Student: The target is a cupin domain protein from Pseudomonadota: MRRIVTGHDRGKSVVMIDSPPSRSIGEDVGGLYEIWNTDGDPINSSDSSDKADIDIVLSPAKNGTKFRYFKINPTPDGVPPEILENLAAEAFKKIGAEHERVDTTKHPTMHKTKTIDYIILLEGDVTLLLDEDEVVLQPFDVVVQRGTNHAWINNGSEPALFIAVLIDANINE

The starting binder is a nanobody: EVQLVESGGGLVQAGGSLRLSCVASGISISDDFMAWYRQPPGNERDWVATITETLALEADSVKGRFTVSRDNAKNTLYLQMNSLEPEDTATYYCWDLAYYIWGQGTLVTVSS

Predicted complex (target, then binder):
Amino acid sequence: MRRIVTGHDRGKSVVMIDSPPSRSIGEDVGGLYEIWNTDGDPINSSDSSDKADIDIVLSPAKNGTKFRYFKINPTPDGVPPEILENLAAEAFKKIGAEHERVDTTKHPTMHKTKTIDYIILLEGDVTLLLDEDEVVLQPFDVVVQRGTNHAWINNGSEPALFIAVLIDANINE
Amino acid sequence: EVQLVESGGGLVQAGGSLRLSCVASGISISDDFMAWYRQPPGNERDWVATITETLALEADSVKGRFTVSRDNAKNTLYLQMNSLEPEDTATYYCWDLAYYIWGQGTLVTVSS
């Protein structure tokens, strides 16, 4: 994973950052790998600070965005449901998202955010689980998540890899 | 280099006790989801016990006899095995979910 962030130096285009993701967290369940955040309305391009180099939370700030890779690990083999629940609860706590696990009836990782998310599956065998539907994804399938309750189910034996933009939004159900 | 190394296996009589150790190097295990699995001869790996930041749980087949624990200062995962039975004969593996790594295993043989 490599991020390249461009900017201006005396009116000329330059590379500001060429590095791995700024931070990562939650590797036990796959993890979040941060690329870039915005927190203004409108966004001010003269602000050159790396807002992705901060403590990681799942959702963007009000009127903000978060751009990240994320991974979903396969479910640990043979463990009872209470261990899977503990794993999910700890993972969401680490990313400030305990309150976003609203209805976990169908799966421990069911959650929703007040965001519009642009999501691309890059690698893996994944099912998108919703309250009333499920969708088997192929690599390079795209998902527009409109604040809906969902889980990502890894059907494979290796971590699945996604890229996503989360956009703060007013969600009406 | 990230490594898990198990030790403490061996031959023991039924009713005996052993303590398995899993020493981690190159990582800290303090908050990791870690587990013990076992592979009986000619069978698949079975889950034995898990420890997380907030929970320790053993499989029903070993509950009350086996206890998983962790010593953060020594970067070591343990499995205390009491009241061993011939059915506990297996190779025991340590696993760290965050790094997707297994140890090499330690053989436990329980004789009648």

Where do they meet?

Tutor: The site includes a helical stretch of the target, with E82, I83, N86, L87, E90 and K94, and loops carrying D28, V29, N73, P74, P76 to P80 and S157. The binder's CDR2 lies against the helix and CDR3 against the loops. Numbering runs sequentially along each chain, without an antibody scheme. All structures and binding effects here are computed, not measured.

Student: Taking that binder as the baseline, is it improved by D to N at position 32, T to K at 54 and Y to F at 100?

Tutor: It appears not; predicted binding worsens. In the baseline, D32 sits near the target's like-charged D28, T54 hydrogen-bonds to N86 and E90, and Y100 rests on N73 and P74. The mutant cannot be placed reliably, so the cause is unclear.

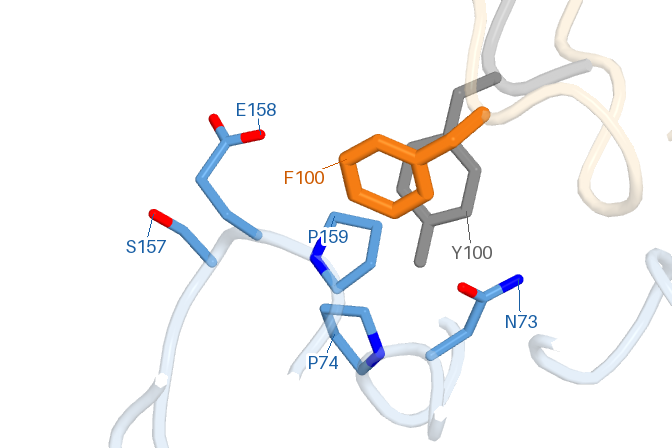
Y to F at position 100 near target N73, P74 and S157, with the old side chain gray, the new one orange and target residues blue. Each close-up shows one of several predicted models, with close polar atoms joined by dashes; the description keeps to bonds found in a majority of the models.

Student: Is A to T at position 98 harmful or helpful?

Tutor: Harmful, by prediction. A98 in CDR3 lies against the target's E27 and D28. A branched threonine may crowd that spot, though there is no dependable model to show it.

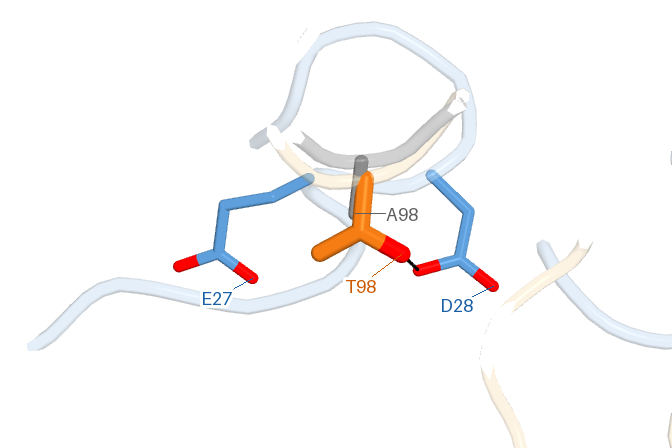
A to T at position 98 beside target E27 and D28.

Student: Do D to Y at position 31, T to Y at 52 and T to K at 54 compromise binding?

Tutor: Yes, severely, in the prediction. D31 only grazes the target's D28 and K94, while both CDR2 threonines hydrogen-bond to N86. Larger residues might not fit against the helix, but the mutant's placement is too uncertain to tell.

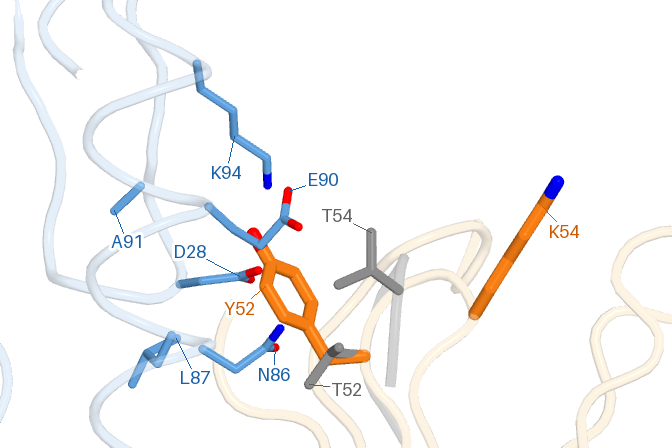
T to Y at position 52 and T to K at 54, laid onto the baseline pose near target N86, L87 and E90.

Student: Claim: L to I at position 57, A to H at 98 and Y to N at 100 make a better binder. Agree or disagree?

Tutor: Disagree; it is predicted to bind far worse. The edits disturb L57 on the target's I83, A98 on E27 and D28, and Y100 on N73 and P74. No trustworthy pose emerges to reveal what replaces those contacts.

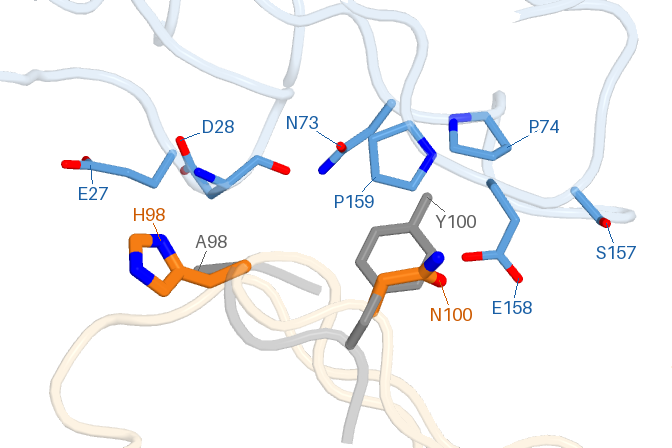
Y to N at position 100 and A to H at 98, with target E27, D28, N73 and P74.

Student: Are W to N at position 95, A to T at 98 and Y to A at 99 expected to increase affinity?

Tutor: Yes, an increase is expected, and this mutant becomes the baseline. W95 rested on the target's P76, whereas N95 makes no steady contact. A99 brushes D28 and N73, where Y99 held nothing. The binder shifts, and T98 forms a backbone hydrogen bond with N73. Binder F33 leaves P76 and I83 for N86, W47 gains G78, L97 gains V79, and T52 loses its bond to N86. Since T98 alone was unfavorable, removing the aromatic bulk may permit a pose that suits it.

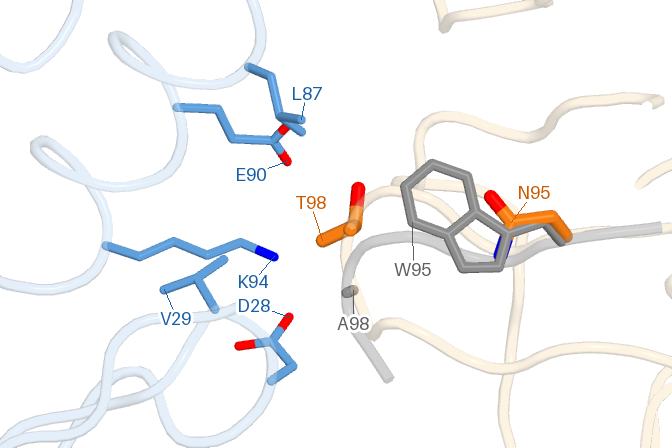
A to T at position 98 and W to N at 95, with the old binder laid onto the new pose and target D28, V29 and L87 drawn.

Student: How does L to K at position 57 compare with that baseline?

Tutor: It matches it closely in predicted affinity, so the baseline stays. Leucine packed against the target's E82 and I83. Lysine forms a salt bridge with E82 and touches P80, while binder L55 settles onto I83. The charge pair may simply repay the lost hydrophobic packing.

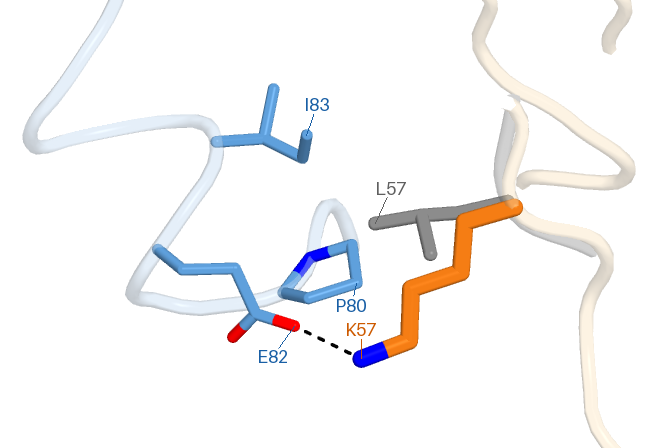
L to K at position 57 beside target P80, E82 and I83.

Student: Is the binder improved by L to M at position 55, L to K at 57 and E to Y at 58?

Tutor: It appears so in the prediction, and all three carry forward. L55 scarcely reached the helix, but flexible M55 packs against the target's E82 and I83. K57 pairs with E82 while keeping contact with I83, and binder Y100 gains N73. Neither residue at 58 makes steady contact. K57 alone was neutral, so the gain presumably involves the other edits or the combination.

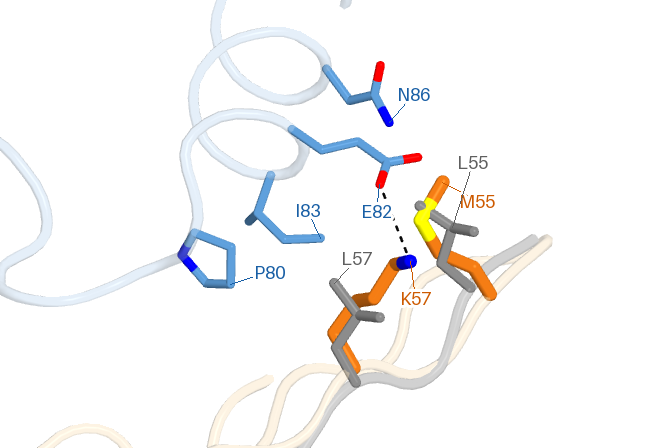
L to K at position 57 and L to M at 55, with target E82, I83 and N86.

Student: Are F to L at position 33, T to F at 50 and Y to Q at 100 harmful or helpful?

Tutor: Very harmful, as modelled. F33 covered the target's N86 and L87, T50 touched I83, and Y100 lay across N73, P74 and S157, hydrogen-bonding to the S157 backbone. Losing two rings and adding bulk at 50 could each hurt, but no reliable structure separates them.

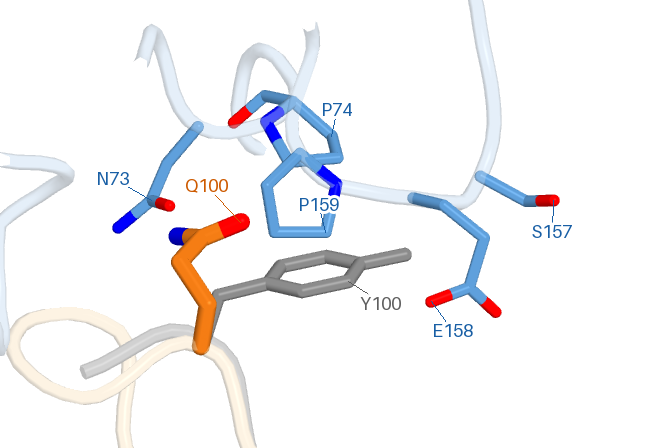
Y to Q at position 100, laid onto the baseline pose beside target N73, P74 and S157.

Student: Does D to H at position 32 compromise binding?

Tutor: No, it is a predicted improvement and becomes the baseline. The CDR1 aspartate faced the target's D28, negative against negative. Histidine hydrogen-bonds to D28 and packs against it, and binder D31 gains a salt bridge with K94. This edit stands alone, so it earns the credit, probably by turning repulsion into attraction.

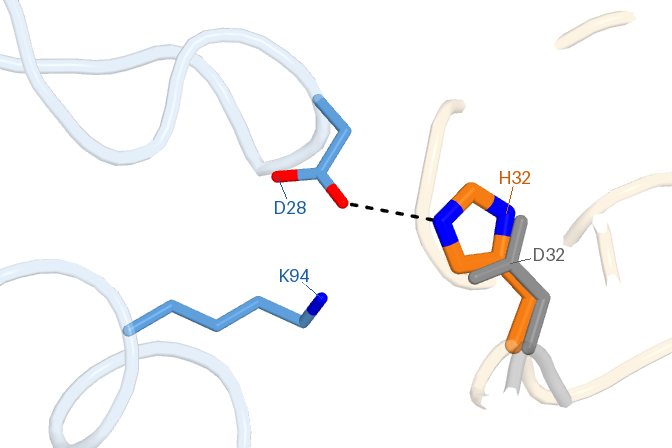
D to H at position 32, with target D28 and K94.

Student: Claim: F to W at position 33, T to I at 52 and A to Y at 99 make a better binder. Agree or disagree?

Tutor: Disagree; predicted binding is far worse. W33 keeps the target's L87 but trades N86 and E90 for V79 and I83, which I52 also contacts. Y99 loses alanine's contact with D28. Both the H32 bond to D28 and the D31 bridge to K94 disappear, and the extra hydrophobic packing apparently cannot compensate.

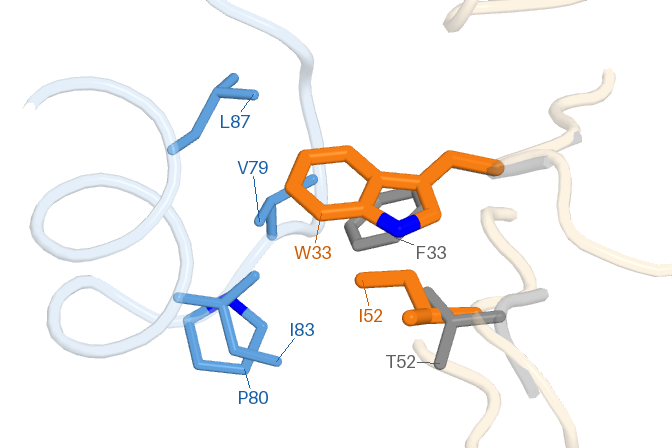
F to W at position 33 and T to I at 52, with the old binder laid onto the new pose near target V79, I83 and L87.

Student: Are F to L at position 33, M to E at 55 and Y to F at 100 expected to increase affinity?

Tutor: No; a decrease is expected. L33 retains the target's N86 and L87 but misses E90, and F100 keeps tyrosine's packing partners. E55 gives up methionine's contact with E82, plausibly through charge repulsion, though the edits aren't tested separately.

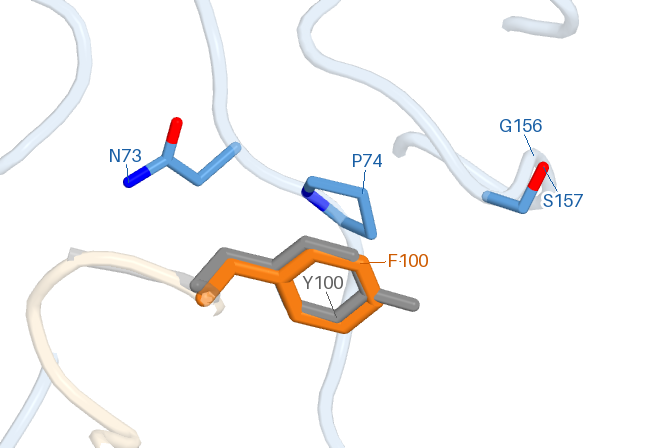
Y to F at position 100 beside target N73, P74 and S157.

Student: How does the mutant with K to F at position 57, T to M at 98 and Y to V at 100 compare?

Tutor: It falls short of the baseline in predicted affinity. F57 packs against the target's I83 and N86 but cannot pair with E82. M98 spreads over D28, V29, N73 and P76 without threonine's hydrogen bond, and V100 keeps only P74. The pose shifts, breaking the D31 salt bridge and the H32 hydrogen bond. Again, added packing seems poor compensation for polar pairs.

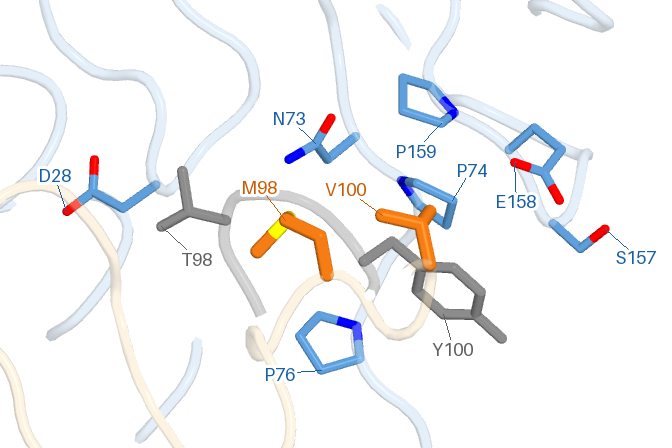
T to M at position 98 and Y to V at 100, with the old binder laid onto the new pose near target D28, N73, P74 and P76.

Student: Is the binder improved by T to I at position 50, L to H at 97 and Y to N at 100?

Tutor: It appears not; predicted binding worsens greatly. The binder moves, and residue 50 switches from the target's I83 to L87. H97 keeps P76 and bonds to the P74 backbone but loses V79. N100 abandons tyrosine's patch, bonding to E158 and touching P159. These new bonds seemingly cannot offset the lost packing and the broken CDR1 links from H32 to D28 and D31 to K94.

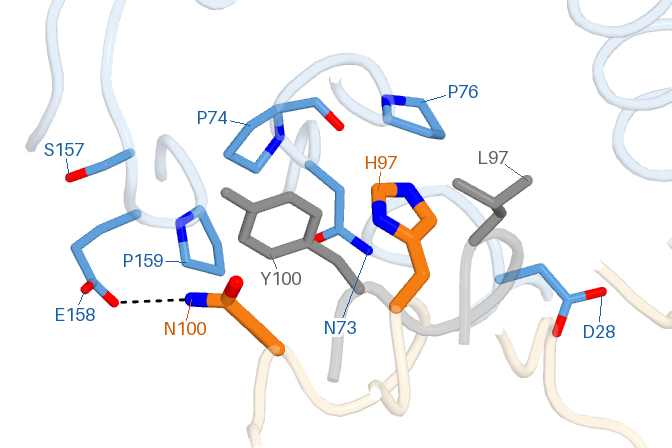
L to H at position 97 and Y to N at 100, with target P74, P76, E158 and P159.

Student: Is Y to E at position 100 harmful or helpful?

Tutor: Strongly harmful, by prediction. Tyrosine lay across the target's N73, P74 and S157, whereas glutamate just skims T75 and S157. The pose shifts and both CDR1 polar links go. This single edit suggests that the ring steadies the whole interface, and that an acid is a poor substitute near the target's E158.

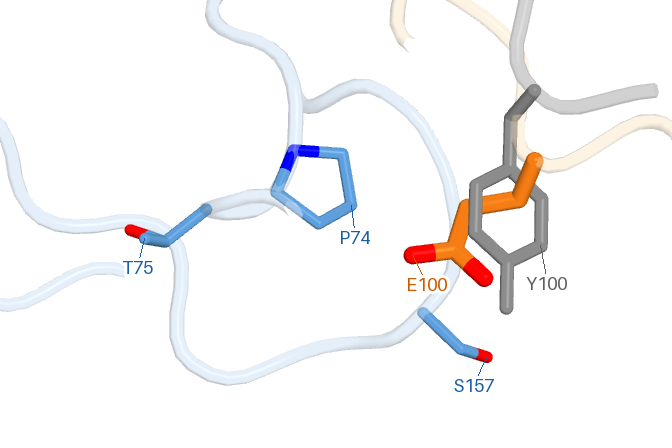
Y to E at position 100, with the old binder laid onto the new pose beside target P74, T75 and S157.

Student: Do H to R at position 32, A to Y at 99 and Y to I at 100 compromise binding?

Tutor: Yes, they are predicted to. R32 forms a salt bridge with the target's D28 but also approaches positively charged K94, and the D31 bridge to K94 is lost. Y99 touches D28 as alanine did, while I100 retains only P74. The charge conflict and the reduced packing are both plausible causes.

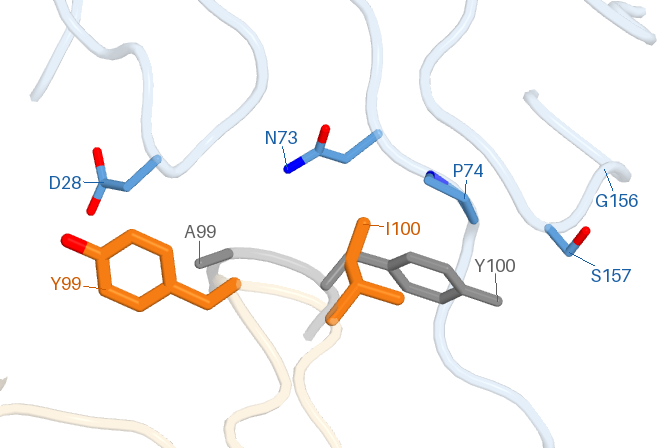
Y to I at position 100 and A to Y at 99, with target D28, N73, P74 and S157.

Student: Which design comes out best overall?

Tutor: The baseline carrying H32, M55, K57, Y58, N95, T98 and A99. Its modelled interface is confident, and it is predicted to bind far better than the start: EVQLVESGGGLVQAGGSLRLSCVASGISISDHFMAWYRQPPGNERDWVATITETMAKYADSVKGRFTVSRDNAKNTLYLQMNSLEPEDTATYYCNDLTAYIWGQGTLVTVSS

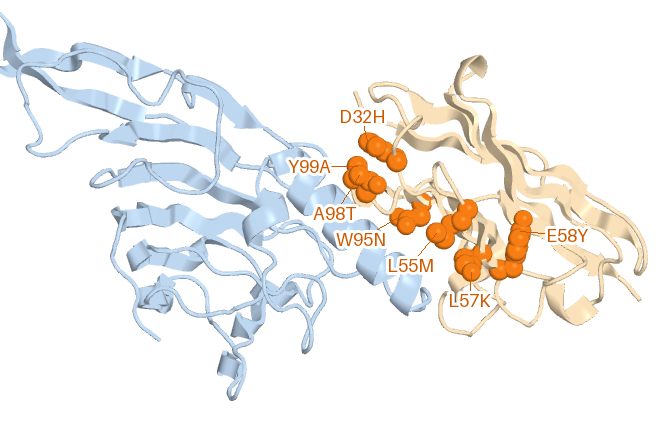
The whole final complex, with the target pale blue, the binder pale orange and side chains that differ from the start as orange spheres.

Student: What does this target want from a binder?

Tutor: The predictions favor polar partners for its charges: binder H32 for D28, D31 for K94, and K57 for E82, the latter alongside M55 and Y58. They favor keeping F33 and T50 against the helix, W47 and L97 on the loop from P76 to P80, and Y37 bonded to the D77 backbone. In CDR3 they favor T98 together with smaller residues at 95 and 99, and tyrosine at 100 across N73, P74 and S157.

They disfavor acids at 32 and 100, the clearest lessons because single edits isolate them. More tentatively, they disfavor an acid at 55, arginine at 32, bulk at 50, 52 and 54, and extra packing that costs the CDR1 links to D28 and K94.